Scientist: The target is a Mycobacterium antibiotic biosynthesis monooxygenase: MPVTVILELKLKPESVPAAREVMGRALQVTRAFDGNLRTDVLVDEDDEAHWIIYELWDTVEHDEAYRAFRAGEGKLTELPPLLAAPPVKTRYITSDI

The starting binder is an antibody Fv: VH: QVQLVQSGGGLVKPGGSLRLSCAASGFTISRSWMSWIRQAPGKGLEWVSDINKYNGDIEYADFVKGRLTISRDNVKNSMYLHMNSLRVEDTAVYYCARLSLPSSVWGQGTLVTVSA VL: EIVMTQSPGTLSLSPGETATLSCRASQMDPYGYLAWYQQRRGQAPRLLIYGASIRATDTPDRFRGSGSGTDFILTISRLEPEDFAVYYCQYGKPGFRTFGQGTKLEIK

In silico complex, binder last:
């Protein structure tokens, strides 16, 4: 059953250009990962330093395998210094409403 | 148990046409980055085309020039390479592949020989 | 257009030795990534390394990728008989891919 992951990033304003480069490279790997059905970067139209990373995964197991990758060999060591606050990750199931 | 099985191919004269088939099992082709890659005898790999897993859009290498086109049959879980106006330089082994991470899946390859 | 150039064209070594294979991109794509493929004689290619340095599933730890920007290296330590094959670098992203011409690693 597909799952949606919302990753909220609050960047330091001066770090937005660096974050675009770091995340641009990182998300190409994300998009190529088995089970990734969609990955979009949504930028708050009133705050260019506030991003939502929208991800759709085929199964919970696909999401968890990808997260394990990012906790290990795929760790994004360049991202934490660019953040004004810790990232917030929330996972959702798709409703039939 | 994840695999791609190819069929089609053979000998054809210049100007001729062929259809190559690639049947997937153990995964859903419509949810995958699917590619065609070719290799002329004794030569390197050459990317031919990709199907976008998000929207089904297809990108082709410049050398294709509309002569090679891809289709996908999601009911049969299969991908096809439609080859038209074939030239001698199109002689190659053609691979279909799922180029995903953290691993790739490749078909066994299908030889196409274009010869007068 | 990005052209991938591999060197050397052929590398002759013995089992147990270390192979160093180079790959250069003619320009950077800030959102592209580098992969390495192995092709043994008579077989389809297989993914070895992606993201320049991350081993694909079942890639032995003697395979190490490195590099950034336009210059990339594949190092194969303690060569095994099955490692004598052709190696391709591939740069790009979904919807656009370019392979290098290959490096043949042959037994001395």

Where do they meet?

Colleague: The structures are model-generated, and all binding effects are predicted from them, not measured. Numbering is sequential along each chain, with HC for heavy and LC for light.

HC Leu101, in CDR-H3, rests on target Val29, Ala32 and Phe33. HC Trp33, Lys53 and Tyr54 hydrogen-bond along target Arg31 to Asn36, while HC Arg31 and Arg98 form salt bridges with target Asp58 and Asp34, respectively. The LC covers the target around Gln28, Phe69 and Glu73.

Scientist: What does threonine in place of LC Lys93 do to the strength of the complex?

Colleague: It greatly weakens it, by prediction. This CDR-L3 lysine lies against target Gln28, which threonine hardly reaches, so length may matter.

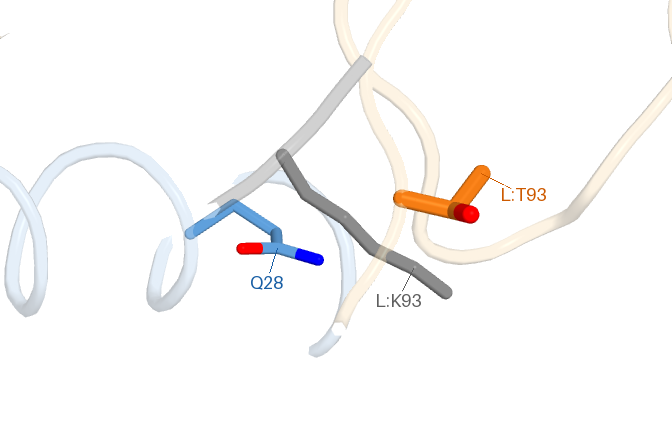
Threonine (orange) in place of LC Lys93 (gray), with target Gln28 (blue). Here and below, any dashes link polar atoms that lie close in one sampled model; a bond that most other predictions lack is treated as absent in the text.

Scientist: Does alanine in place of LC Gly92 improve binding?

Colleague: No, predicted binding is worse. Neither residue keeps a target contact from this CDR-L3 position, but LC Tyr31 loses target Gly24. The added methyl may disturb the neighboring loops.

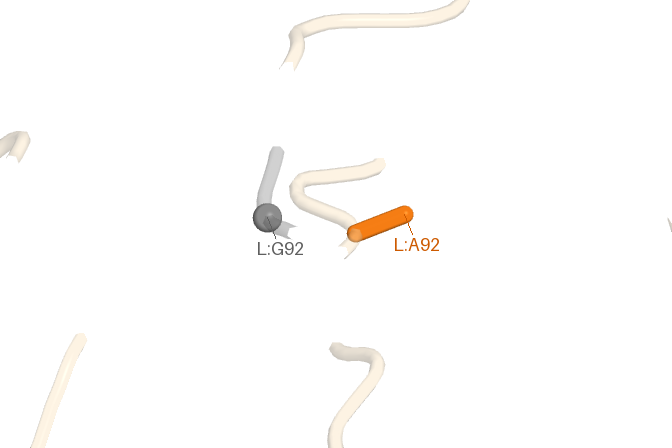
Alanine in place of LC Gly92, with no target residue near enough to draw.

Scientist: Do aspartate in place of HC Ser100 and tyrosine in place of LC Ile54 weaken or strengthen the association?

Colleague: They strengthen it in the model, and this becomes the current lead. In CDR-L2, isoleucine touches only target Phe69, whereas the broader tyrosine also covers Glu73 and Gly74. In CDR-H3, serine grazes target Ala32, while aspartate sits against target Asp34 despite their like charges. Elsewhere, HC Trp33, HC Tyr54 and LC Tyr50 gain contacts. The new ring seems the likelier contributor, but this trial doesn't separate the mutations.

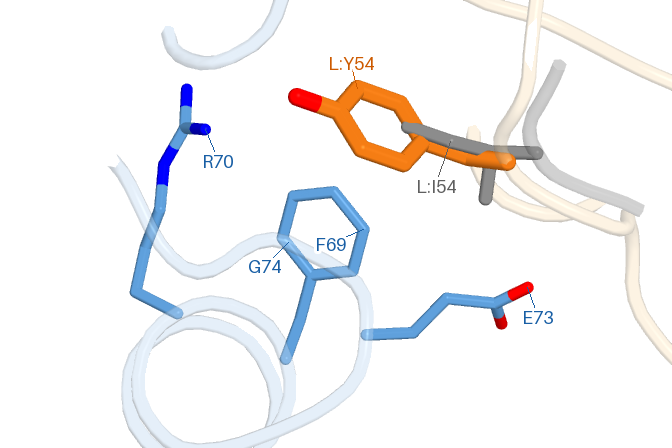
Tyrosine in place of LC Ile54, with target Phe69, Glu73 and Gly74.

Scientist: How would you classify phenylalanine in place of LC Tyr31: affinity-enhancing, affinity-reducing or neutral?

Colleague: Neutral, by prediction, so tyrosine stays. Either ring in CDR-L1 lies against target Gly24 and Gln28, suggesting the hydroxyl adds little.

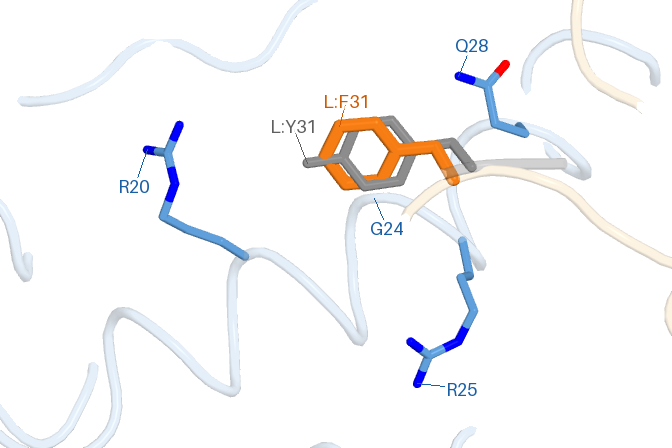
Phenylalanine in place of LC Tyr31, with target Gly24 and Gln28.

Scientist: Does arginine in place of LC Tyr54 raise, lower or preserve binding?

Colleague: It sharply lowers predicted binding. The variant has no reliable placement, so its contacts are unknown. A flexible, charged chain may substitute poorly for the ring over target Phe69, Glu73 and Gly74, even with that glutamate nearby.

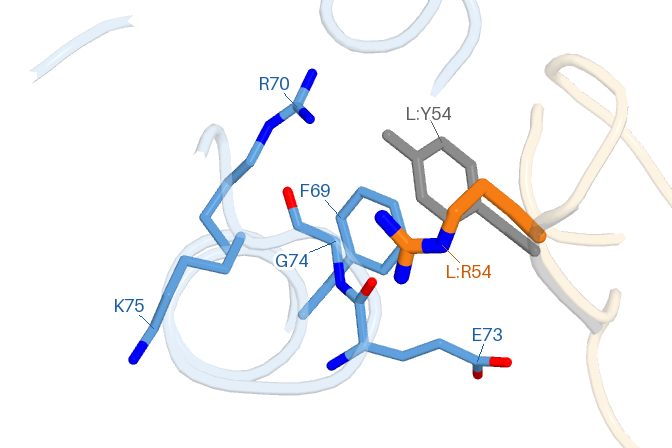
Arginine in place of LC Tyr54, overlaid on the earlier pose, with target Phe69, Glu73 and Gly74.

Scientist: True or false: binding is favored by combining phenylalanine in place of HC Leu101, asparagine in place of LC Pro30 and lysine in place of LC Tyr31.

Colleague: True, as predicted binding improves, and all three enter the current lead. Phenylalanine keeps leucine's hydrophobic contacts and its backbone hydrogen bonds with target Ala32 and Asp34. Asparagine settles against target Gly24, where proline only brushed Arg25. Lysine gives up tyrosine's packing and just skims target Gln28. These contacts don't reveal which mutation helps.

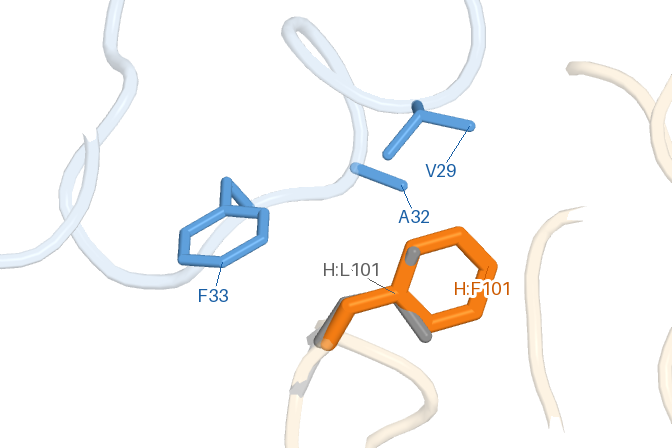
Phenylalanine in place of HC Leu101, with target Val29, Ala32 and Phe33.

Scientist: What happens to the complex with threonine in place of HC Asp100, tyrosine in place of LC Lys31 and isoleucine in place of LC Tyr54?

Colleague: It is predicted to weaken greatly. Threonine removes the like-charge pairing with target Asp34, and tyrosine's backbone bonds to target Gln28, but isoleucine loses target Glu73 and Gly74. HC Trp33 and Lys53 also lose hydrogen bonding to the target backbone. That fits a preference for a ring at LC 54 without isolating it.

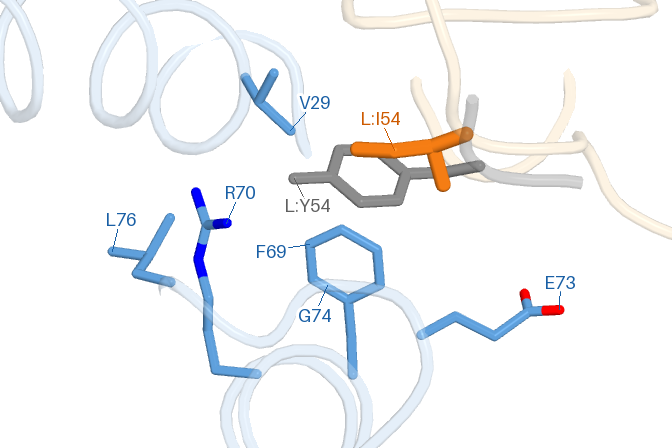
Isoleucine in place of LC Tyr54, with target Phe69, Glu73 and Gly74.

Scientist: Does lysine in place of LC Arg55 improve binding?

Colleague: No, the prediction is roughly neutral, and arginine stays. In the current lead this CDR-L2 residue bonds to target Glu73 through its own backbone, which lysine does too.

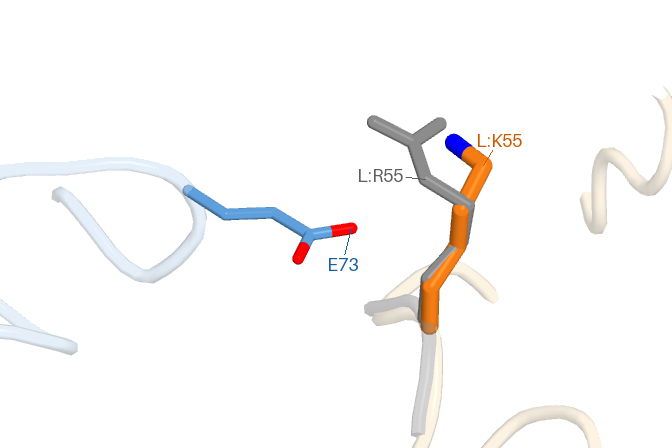
Lysine in place of LC Arg55, with target Glu73.

Scientist: Take isoleucine in place of HC Leu99, alanine in place of HC Asp100 and lysine in place of LC Arg55. Is the association weaker or stronger?

Colleague: Neither, in the model, so none is kept. Leucine has no lasting contact, isoleucine and alanine only graze target Ala32, and lysine scarcely meets target Glu73. Relief from the like charge at target Asp34 may be offset by contacts lost at HC Arg31, HC Lys53 and LC 55.

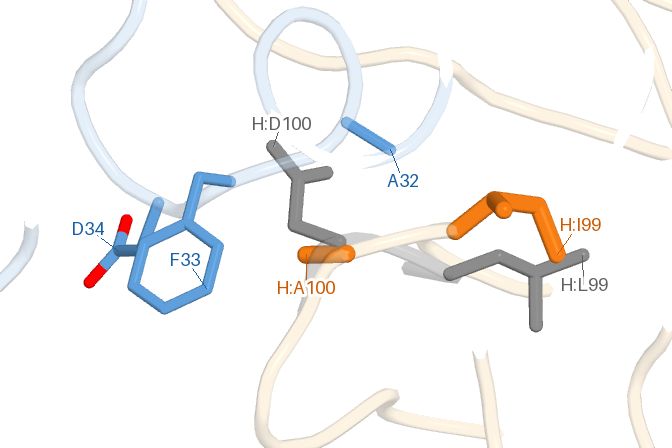
Alanine in place of HC Asp100 and isoleucine in place of HC Leu99, with target Ala32 and Asp34.

Scientist: How would you classify tryptophan in place of HC Tyr54 together with proline in place of LC Tyr50?

Colleague: Strongly affinity-reducing, by prediction, with no dependable pose. HC Tyr54, in CDR-H2, normally lies against target Arg31, Leu37 and Arg38 and hydrogen-bonds to Asn36 and the Thr39 backbone. LC Tyr50, in the framework, covers target Val29, Phe33 and Phe69. Tryptophan could crowd its site, or proline could sacrifice packing and distort the framework.

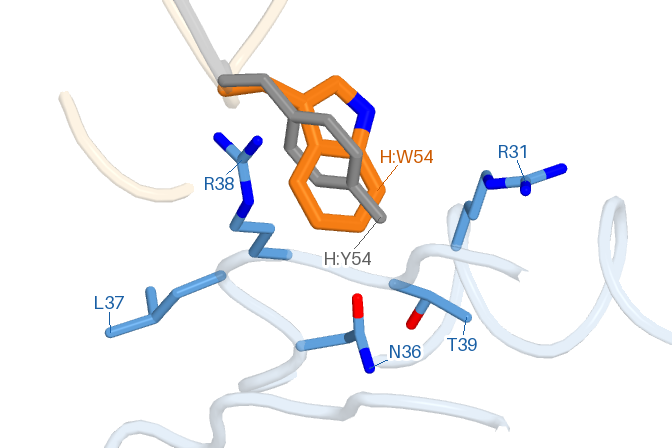
Tryptophan in place of HC Tyr54, with target Arg31 and Asn36 through Thr39.

Scientist: Is binding raised, lowered or preserved with threonine in place of HC Arg31, serine in place of LC Gly32 and glutamine in place of LC Gly51?

Colleague: Predicted binding is much lower, and the binder can't be placed with confidence. Threonine lacks the charge for CDR-H1's salt bridge with target Asp58. The glycines lightly touch target Gln28 and Val29, respectively, and may leave little room for side chains.

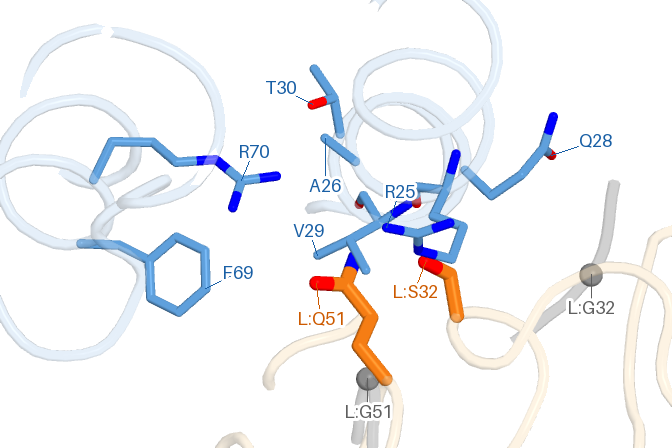
Glutamine in place of LC Gly51 and serine in place of LC Gly32, overlaid on the earlier pose, with target Gln28 and Val29.

Scientist: True or false: lysine in place of HC Tyr54, isoleucine in place of HC Arg98 and phenylalanine in place of LC Tyr54 together favor binding.

Colleague: False; they are expected to disfavor it heavily. Lysine touches target Leu37 and Leu56 but makes none of tyrosine's hydrogen bonds, and isoleucine loses the salt bridge with target Asp34. Phenylalanine still covers target Phe69, Glu73 and Gly74, so suspicion falls on the HC mutations.

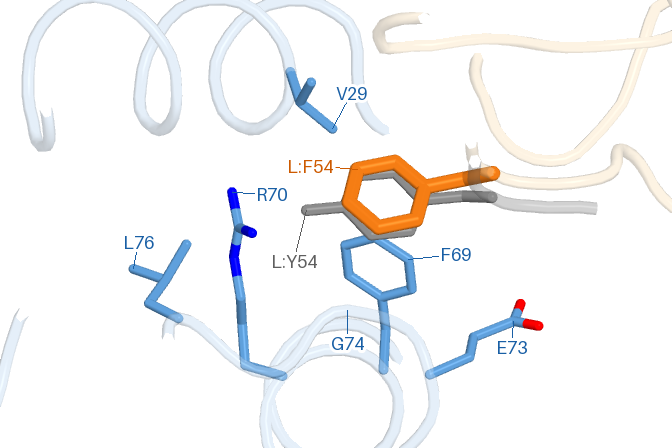
Phenylalanine in place of LC Tyr54, with target Phe69, Glu73 and Gly74.

Scientist: What do asparagine in place of HC Tyr54, proline in place of HC Asp100 and arginine in place of LC Tyr50 do to the complex?

Colleague: They weaken it severely in the prediction, leaving no trustworthy pose. Both tyrosine rings are gone, proline may bend CDR-H3, and arginine would bring charge to a hydrophobic patch. Any of these could be responsible.

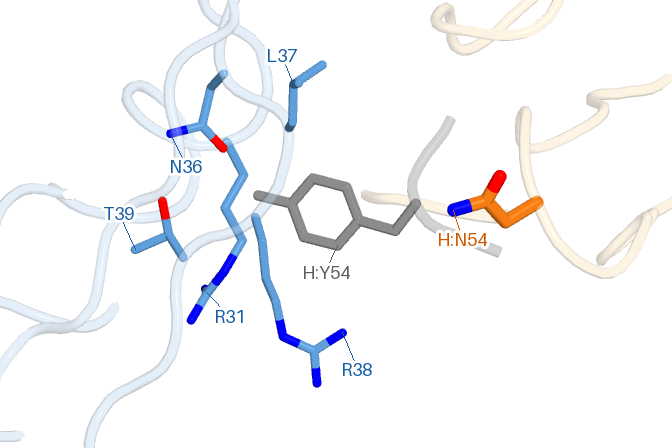
Asparagine in place of HC Tyr54, overlaid on the earlier pose, with target Arg31 and Asn36 through Thr39.

Scientist: Does binding improve with arginine in place of HC Asp100 and threonine in place of LC Asn30?

Colleague: No, predicted binding worsens. Arginine removes the like charge beside target Asp34 and bonds to the backbone of target Arg31, Phe33 and Asn36. However, the binder shifts, threonine loses target Gly24, and HC Trp33 lets go of target Arg31 and Ala32. The attractive new contacts may come at the expense of established ones.

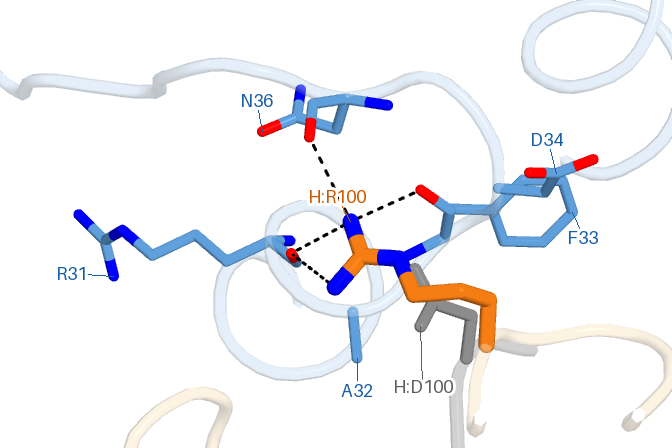
Arginine in place of HC Asp100, with target Arg31, Phe33, Asp34 and Asn36.

Scientist: Does arginine in place of LC Pro94 weaken or strengthen the association?

Colleague: It weakens it in the model. This CDR-L3 proline only brushes target Gln28, whereas arginine approaches target Arg31, probably causing repulsion. HC Tyr54 also loses its bond to the target Thr39 backbone.

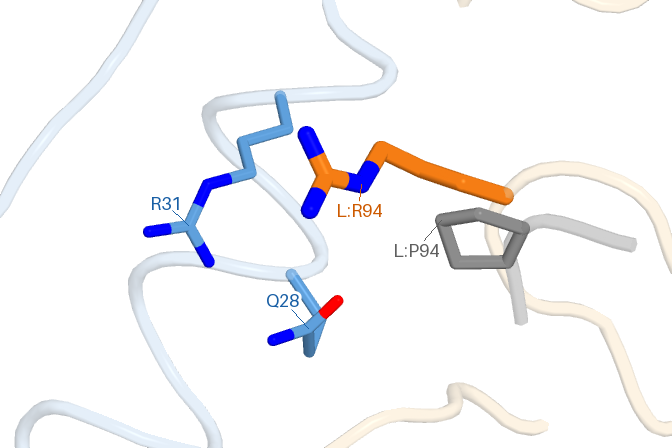
Arginine in place of LC Pro94, with target Gln28 and Arg31.

Scientist: Is isoleucine in place of HC Phe101 affinity-enhancing, affinity-reducing or neutral?

Colleague: Affinity-enhancing, by prediction, and it joins the current lead. It keeps the backbone bonds and the packing against target Val29, Ala32 and Phe33. LC Tyr33 gains target Val29, while LC Tyr50 loses target Phe33. The smaller, branched side chain may fit more snugly, though the contacts alone don't establish that.

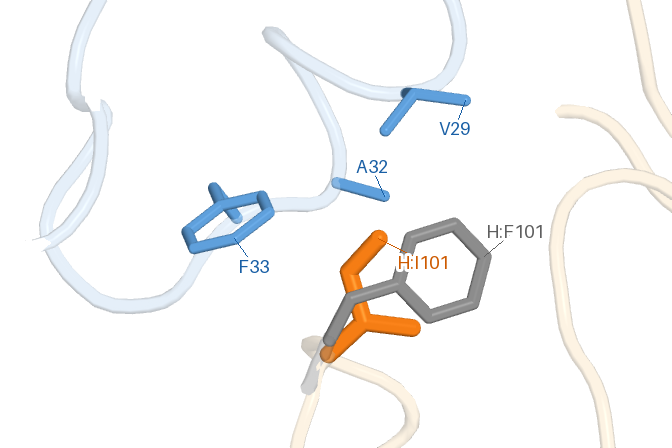
Isoleucine in place of HC Phe101, with target Val29, Ala32 and Phe33.

Scientist: Do serine in place of LC Tyr33, tryptophan in place of LC Gly51 and asparagine in place of LC Tyr54 raise, lower or preserve binding?

Colleague: They lower computed binding steeply. Serine abandons target Gln28, Val29 and Ala32, and asparagine loses the target's Phe69 patch. The binder shifts, with tryptophan merely grazing target Arg20. Small polar residues apparently cannot replace those rings, although tryptophan's bulk may contribute.

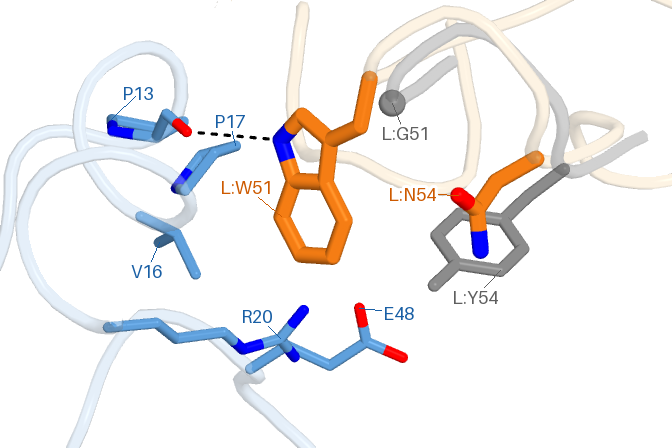
Asparagine in place of LC Tyr54 and tryptophan in place of LC Gly51, with the old binder overlaid on the new pose near target Pro17 and Arg20.

Scientist: Which design comes out best overall?

Colleague: The one carrying HC Asp100 and Ile101 with LC Asn30, Lys31 and Tyr54. It has a confidently modelled interface and far better predicted binding than the start: VH: QVQLVQSGGGLVKPGGSLRLSCAASGFTISRSWMSWIRQAPGKGLEWVSDINKYNGDIEYADFVKGRLTISRDNVKNSMYLHMNSLRVEDTAVYYCARLDIPSSVWGQGTLVTVSA VL: EIVMTQSPGTLSLSPGETATLSCRASQMDNKGYLAWYQQRRGQAPRLLIYGASYRATDTPDRFRGSGSGTDFILTISRLEPEDFAVYYCQYGKPGFRTFGQGTKLEIK

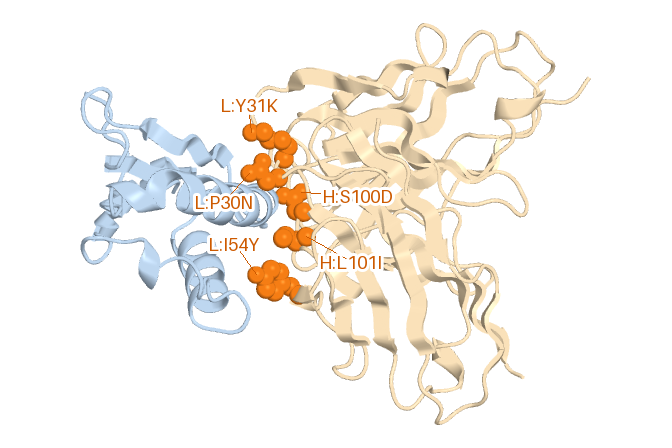
The final complex, with the target pale blue, the binder pale orange and side chains that differ from the start as orange spheres.

Scientist: What does this target want from a binder?

Colleague: The predictions favor a hydrophobic residue at HC 101 against target Val29, Ala32 and Phe33, with isoleucine preferred to phenylalanine. They also favor an aromatic ring at LC 54 across target Phe69, Glu73 and Gly74. The best designs retain tyrosines at HC 54, LC 33 and LC 50, arginines at HC 31 and 98 facing target aspartates, and hydrogen bonds from HC Trp33 and Lys53 to the target backbone, though that evidence comes from contacts and combined mutations.

Conservative swaps at LC 31 and 55 appear tolerated. The predictions argue against threonine at LC 93, alanine at LC 92 and arginine at LC 54 or 94, and against pursuing charge complementarity at the cost of existing packing.